A minibinder against the phosphohistidine phosphatase SixA

The surface that the binder covered lay toward the C-terminus of SixA, a bacterial phosphohistidine phosphatase. Picture a largely hydrophobic patch, built from strands, the end of a helix and neighbouring loops, with charged residues along its edge. Every structure and binding outcome here was predicted by computer, and none was measured.

The target's sequence was: MDLILWRHAEAEPGDEGLPDIERALTPKGQKQAKRMGQWLDSQLPESCRILVSPAVRTVQTAEGLGRKYKTVPALAPGAEAAAILKAANWPASKETVVIVGHQPTLGQVAALLLAGEELDWEMKKAGAWWFVQREPEEPVTLKAVMSADLVVK

The starting binder, of 69 residues, was: SATLDKDESIFNQLEELLRESGGENLAAYFLQLQVVDEMEKRAPGSDEARKQRIAELRKRAEEEYKKFQ

This is the structural model for those sequences.
């Protein structure tokens, strides 16, 4: 199974009276999402599941990919690492799965998959980490660690 | 020891990603340094051999990165 963890791009810091879930991407964040989305679209198989946190910033990030996606409430800010893995059907999904979500949860999922512990690993805004496990008894491998800066030539 | 083997496997995979990018994948390098930092935090205070090995991994990551600058 292939699993991609994609952190939302740069978002506005928010202001008084604006719910956190409604914070939108900055102009820079929109560019980051487009750049990362173009790269992901070039790498992903035609058939994949794209699951997105209902937050505006994660939806806007996912729109940079240009594919159909589904919002999943279980992926909202504050989600536990186990909820991410359950939504992805890890490691049993027949399709590649992309999760568009939030820190610290995505870093915790990464650490759990690779190191066996929930650690607060830092993922850059708009960054994407690509995991592979071919057989249930084989170690999880890291196929890619990508950032908006790296995809800009 | 099993945890250490996983941490070194992750370290080596990230080193390969950095190498494959010709040293431009700073996200892979940054994650290597985070992996080393977490290894240091989990190392027992009395385990000097483990501490020395972690210091060697950090030095290797920094030296490998410098080769691409």
């Amino acid at each position: 199974m292939d699993l991609i963890l994609w952190r939302h791009a740069e978002a506005e810091p928010g202001d008084e009276g604006l719910p956190d879930i409604e914070r939108a991407l900055t102009p820079k964040g929109q560019k980051q999402a487009k750049r990362m989305g173009q790269w992901l679209d070039s790498q992903l198989p035609e058939s994949c599941r794209i699951l997105v946190s209902p937050a505006v910033r994660t939806v806007q990030t996912a729109e940079g990919l240009g594919r159909k996606y589904k919002t999943v409430p279980a992926l909202a800010p504050g989600a536990e690492a186990a909820a991410i893995l359950k939504a992805a059907n890890w490691p049993a999904s027949k399709e590649t799965v992309v999760i568009v979500g939030h820190q610290p949860t995505l870093g915790q999922v990464a650490a759990l998959l690779l190191a066996g512990e929930e650690l607060d690993w830092e993922m850059k805004k708009a960054g994407a980490w690509w995991f592979v496990q071919r057989e249930p008894e084989e170690p999880v491998t890291l196929k890619a660690v990508m950032s908006a800066d790296l995809v800009v030539k | 020891s099993a945890t250490l083997d996983k941490d070194e496997s992750i370290f080596n995979q990230l080193e390969e990603l950095l190498r494959e990018s010709g040293g431009e994948n700073l996200a892979a390098y940054f994650l290597q340094l985070q992996v080393v930092d977490e290894m240091e935090k989990r190392a027992p205070g009395s385990d000097e051999a483990r501490k020395q090995r972690i210091a060697e991994l950090r030095k290797r990551a920094e030296e490998e990165y410098k080769k691409f600058q």

On the binder's first helix, I10 rested against the target's L114, A115 and W121, while binder residues Q13, L14 and L17 followed the target strand from T141 to V145. On its second helix, L31 and V35 also met the target's W121, and N25 and Q34 hydrogen-bonded to the target's backbone. Each mutant was made from, and compared with, the best design so far, which I'll call the reference.

We began with F to I at position 30, in the second helix, which by the model's reckoning bound more weakly than the reference. Both side chains only grazed the target's E122, so the contacts did not explain the drop.

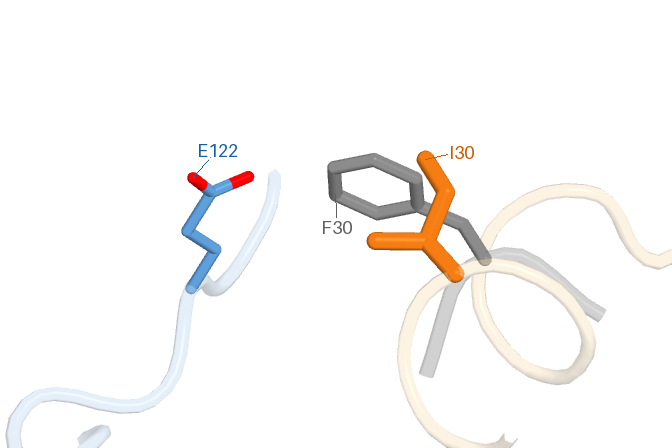
F to I at position 30 beside target E122, with the old side chain gray, the new one orange and the target's residues blue. Only one of the repeated predictions is pictured each time, with dashes for its possible hydrogen bonds; the text goes by what most predictions agree on, which may be fewer bonds.

When the binder took on I to K at position 10, the predicted result was a large loss of binding. Isoleucine had nestled against the target's L114, A115 and W121, whereas the mutant could not be placed reliably. Burying a charge among those nonpolar groups was probably too costly.

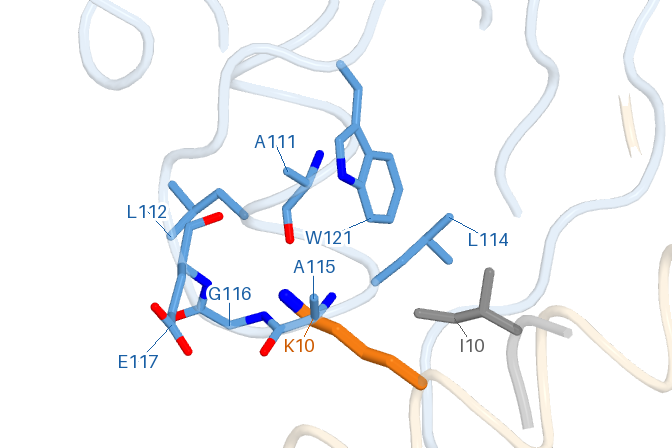
I to K at position 10, laid onto the reference pose, with target residues including L114, A115 and W121.

L to S at position 26, early in the second helix, raised the predicted affinity. Leucine had no stable partner, but serine's small hydroxyl hydrogen-bonded to the target's K124, a plausible source of the gain. The binder's F30 and Q34 also settled against target E122 and W121 respectively, while its L17 left target V145. This mutant became the reference.

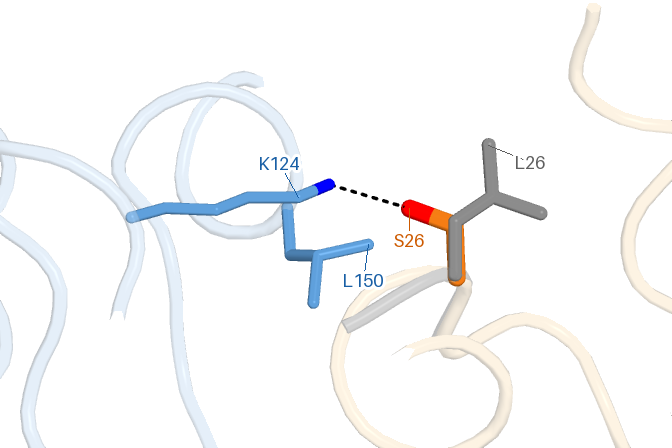
L to S at position 26, with target K124 and L150.

The model classed E to R at position 38, further along that helix, as roughly neutral. Arginine kept glutamate's contact with target L119, and added a salt bridge to target E117 along with packing and a backbone hydrogen bond at target A115. However, the binder's I10 lost touch with target W121, which may have offset those additions. The glutamate stayed.

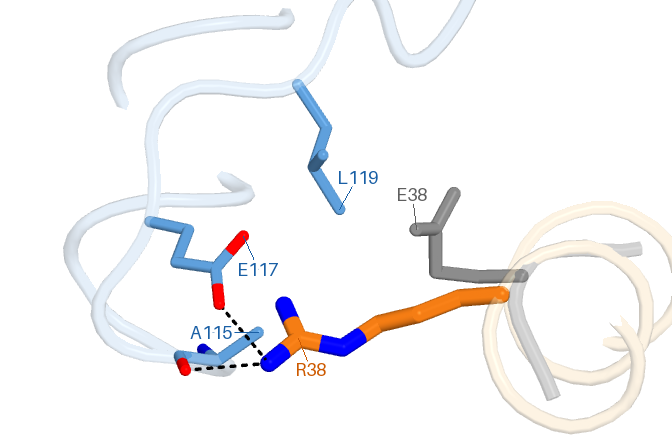
E to R at position 38, with target A115, E117 and L119.

The computed outcome of L to F at position 31 was a steep fall in binding. Leucine, midway along the second helix, had fitted against the target's W121 and W129, and with phenylalanine no trustworthy complex emerged. The larger, rigid ring presumably did not fit that space.

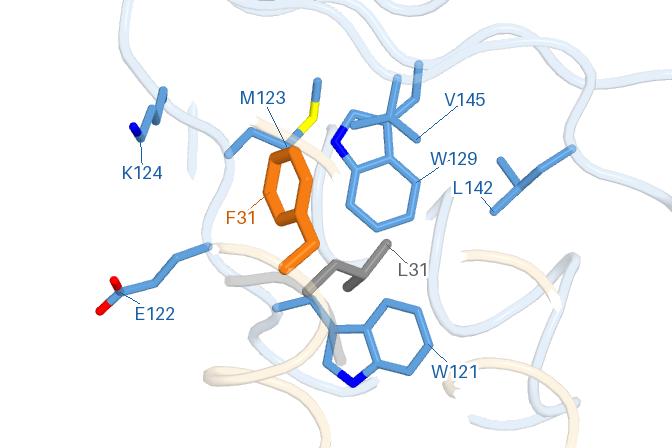
L to F at position 31, with target residues including W121, W129, L142 and V145.

L to M at position 17, in the first helix, was likely a setback, the model said. In the reference, leucine leaned on target L142; methionine lay against target A144 and V145 instead, and the binder's A27 picked up target K124. A flexible chain may have filled this spot less snugly than a branched one.

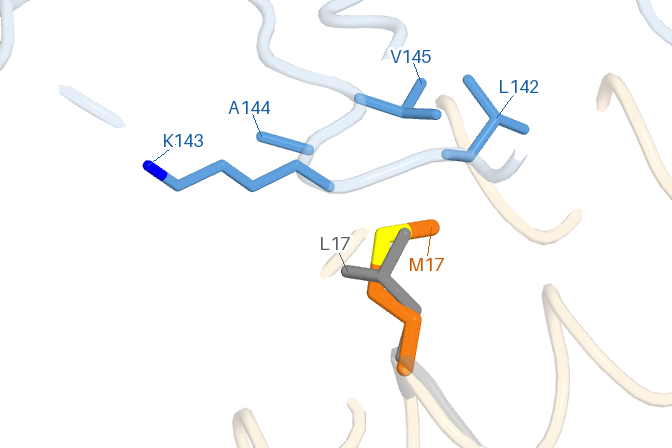
L to M at position 17, with target L142, K143, A144 and V145.

As the model reckoned it, Q to V at position 34 made a far weaker binder than the reference. Glutamine had lain along the target's W121 and E122 and hydrogen-bonded to the latter's backbone. Valine's short, nonpolar side chain could not supply that bond, which may be why the mutant's placement was uncertain.

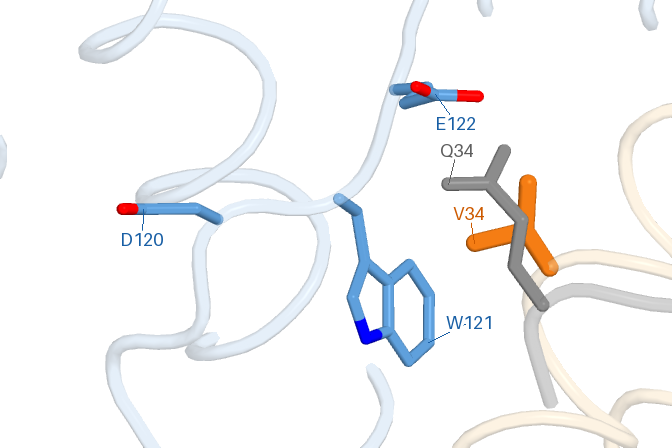
Q to V at position 34, with target D120, W121 and E122.

Giving the binder N to V at position 25 resulted in a heavy loss of predicted binding. At the start of the second helix, asparagine had hydrogen-bonded to the backbone of target V145 and touched target L150. The mutant had no dependable pose; perhaps valine gave up the bond without reaching far enough to compensate.

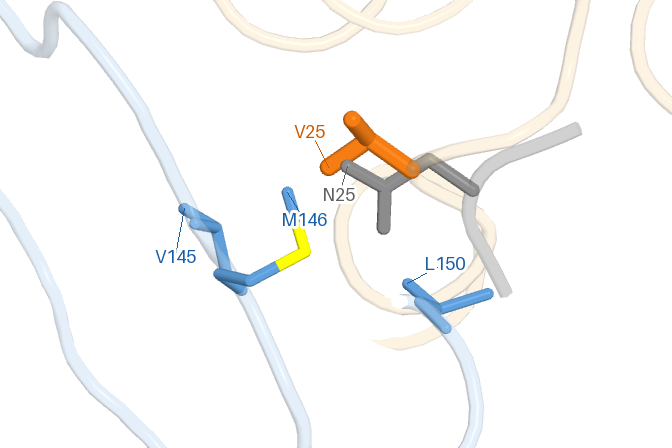
N to V at position 25, with target V145, M146 and L150.

With F to L at position 30, the computed affinity went down. Phenylalanine by now rested on target E122, whereas leucine merely brushed target K124. New contacts from binder L17 to target V145 and binder A27 to target K124 did not make up the difference. Since isoleucine had also fallen short, the position seemed to prefer a broad aromatic face.

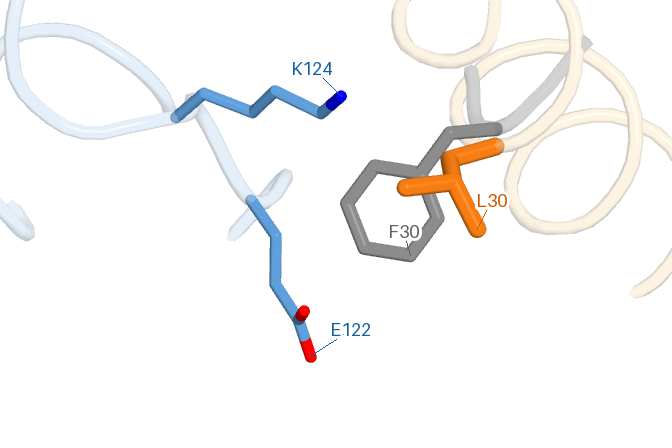
F to L at position 30, with target E122 and K124.

N to Y at position 25 was classed as affinity-enhancing in the prediction. Tyrosine gave up asparagine's hydrogen bond to target V145 and contact with target L150, but spread across the target's W39, A144, V145 and M146. Unlike valine, it was apparently large enough to repay the lost bond with packing. Elsewhere, binder K6 gained a hydrogen bond to the backbone of target A115 and binder A27 met target V145, while the binder's L14, S26 and F30 let go of target L142, K124 and E122 respectively. The new reference carried both S26 and Y25.

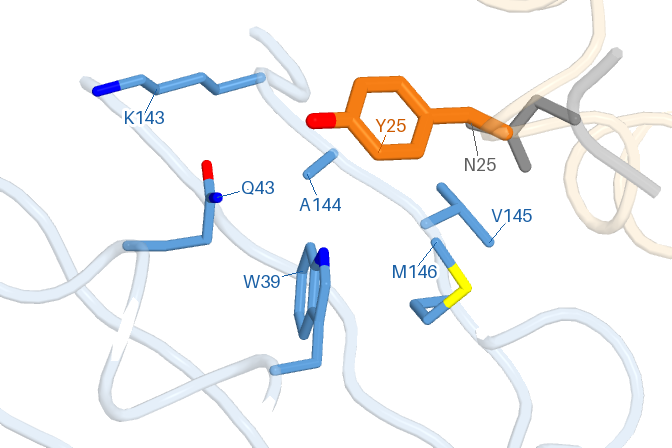
N to Y at position 25, the old binder laid onto the new pose, with target residues including W39, A144, V145 and M146.

The modelled outcome of D to L at position 7, in the first helix, was no real change in binding. Aspartate had made no lasting contact, and leucine only skimmed the target's A115 and W121, probably burying too little to matter. Contacts elsewhere came and went, and the swap was not kept.

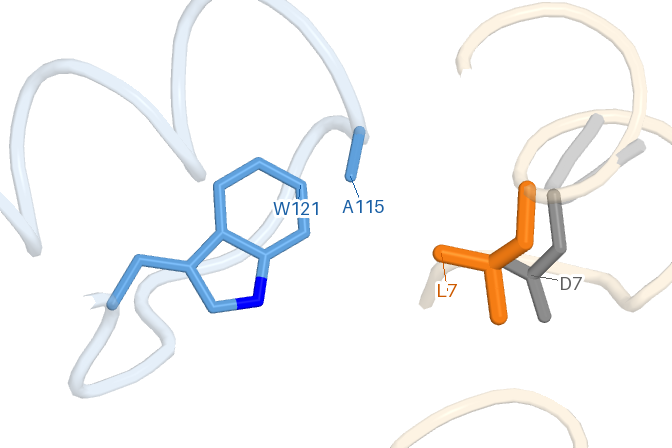
D to L at position 7, with target A115 and W121.

T to S at position 3 was predicted to be a wash. Near the beginning of the first helix, neither small hydroxyl side chain engaged the target consistently, and the reference stood.

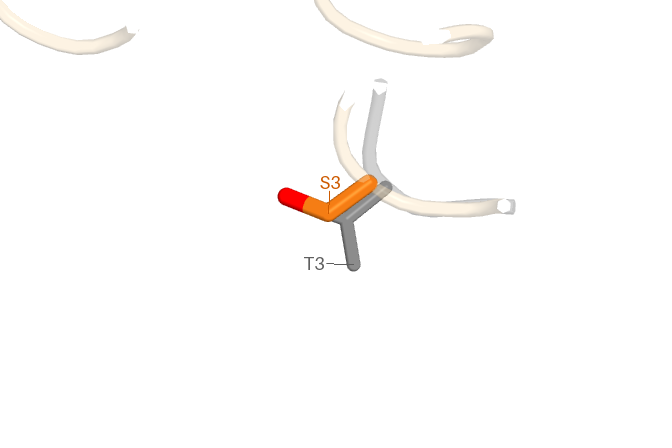
T to S at position 3, with no target residue near enough to draw.

L to F at position 31, now on the reference carrying Y25, again gave a much weaker binder by the model's estimate. Leucine had still been seated on the target's W121 and W129, and the mutant could not be positioned with confidence. Seeing this in two backgrounds strengthened the case for a size limit.

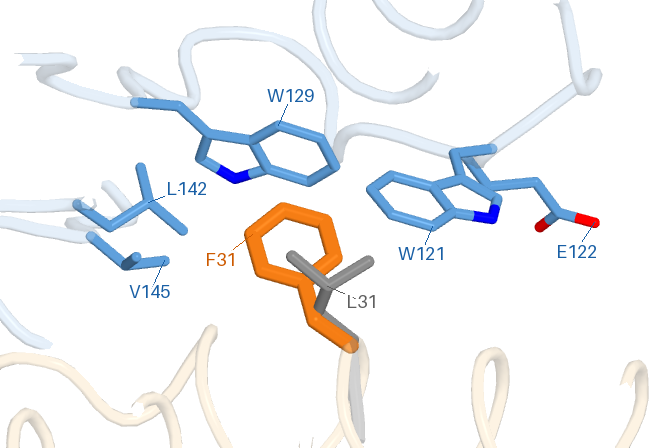
L to F at position 31, laid onto the reference pose, with target residues including W121 and W129.

When E to W at position 24 was introduced, the result was a sharp decline in expected binding. Glutamate, in the loop before the second helix, had touched target M146. The tryptophan mutant yielded no reliable structure of the complex, so crowding by its bulky ring was only a guess.

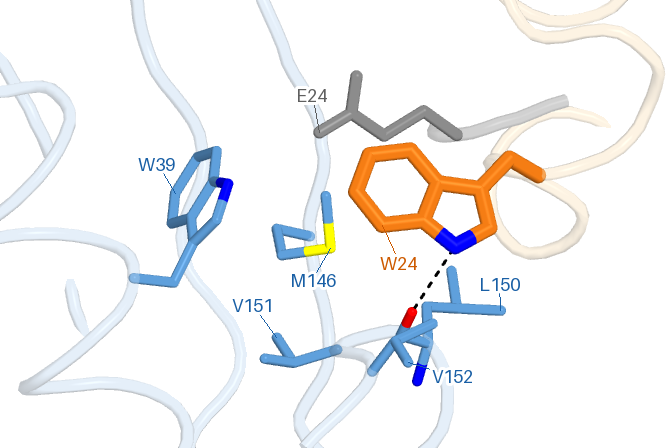
E to W at position 24, with target W39, M146, L150, V151 and V152.

A to V at position 28, in the second helix, sent the predicted affinity up. Both residues sat against target V145, but with the larger valine the pose shifted. The binder's G22 and E24 formed backbone-to-backbone hydrogen bonds with target V145, and its L14 regained target L142. In exchange, binder K6 lost its hydrogen bond to target A115, and binder Y25 left target W39 and A144. The benefit plausibly came from this reseating as a whole, and the swap was carried forward.

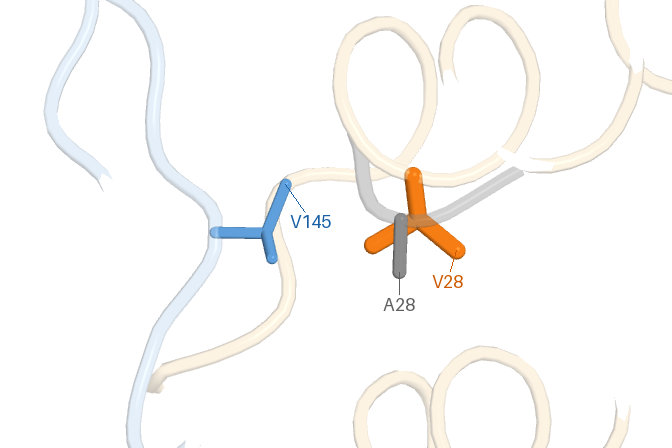
A to V at position 28, with target V145.

The model rated E to A at position 24 as about neutral for affinity. In the shifted pose, glutamate touched the target's M146, S147 and L150 through V152, and hydrogen-bonded to target S147 and the backbone of target V151. Alanine kept only the backbone bond to target V145 and the packing on target M146 and S147. Binder Y65 also gained a hydrogen bond to target K124, while binder A27 lost target M146. Removing a negative charge near the target's D149 may have balanced the losses. The reference was unchanged.

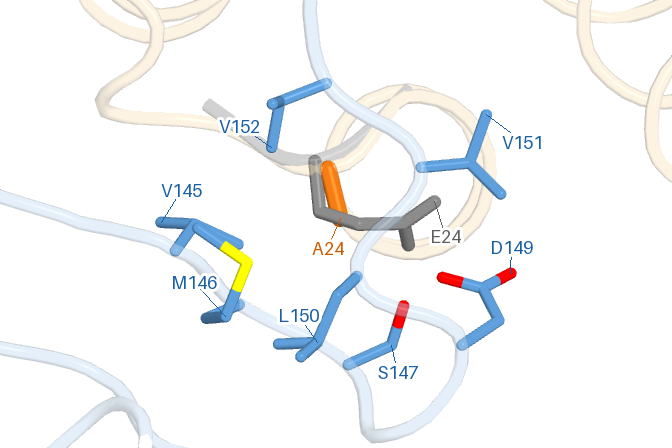
E to A at position 24, with target residues including V145, M146, S147 and D149.

The best design overall therefore combined L to S at position 26, N to Y at position 25 and A to V at position 28. It was predicted to bind far better than the start, through a confidently modelled interface.

Its sequence was: SATLDKDESIFNQLEELLRESGGEYSAVYFLQLQVVDEMEKRAPGSDEARKQRIAELRKRAEEEYKKFQ

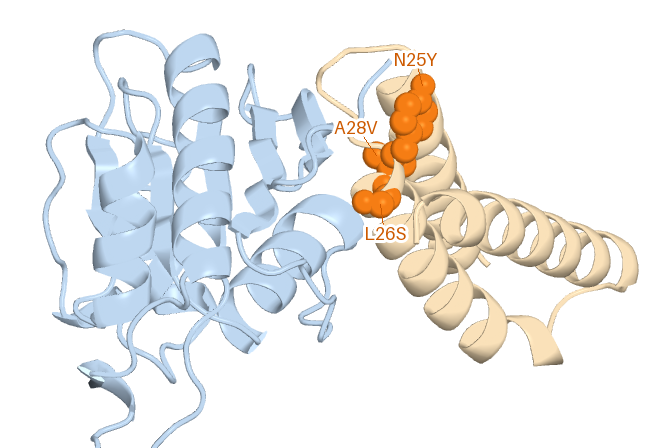
The whole final complex, with the target pale blue, the binder pale orange and the side chains that differ from the start as orange spheres.

So what did this target want? The predictions favored a close-fitting aliphatic core, with binder I10 and L31 around the target's W121, and binder L14, L17 and V28 along the target strand from L142 to V145. Beside that core they favored polar side chains with a partner in reach: binder Q34 for the backbone of target E122, and binder S26 for target K124. Aromatic rings did best at binder positions 30 and 25, where phenylalanine ended up against target E122 and K124, and tyrosine against target V151, V152 and K153.

Binder positions 3, 7 and 38 were indifferent to the swaps tried, and position 24 accepted alanine. The predictions counted against methionine at binder position 17 and aliphatic replacements at 30, and most strongly against lysine at 10, extra bulk at 24 or 31, and valine at 25 or 34.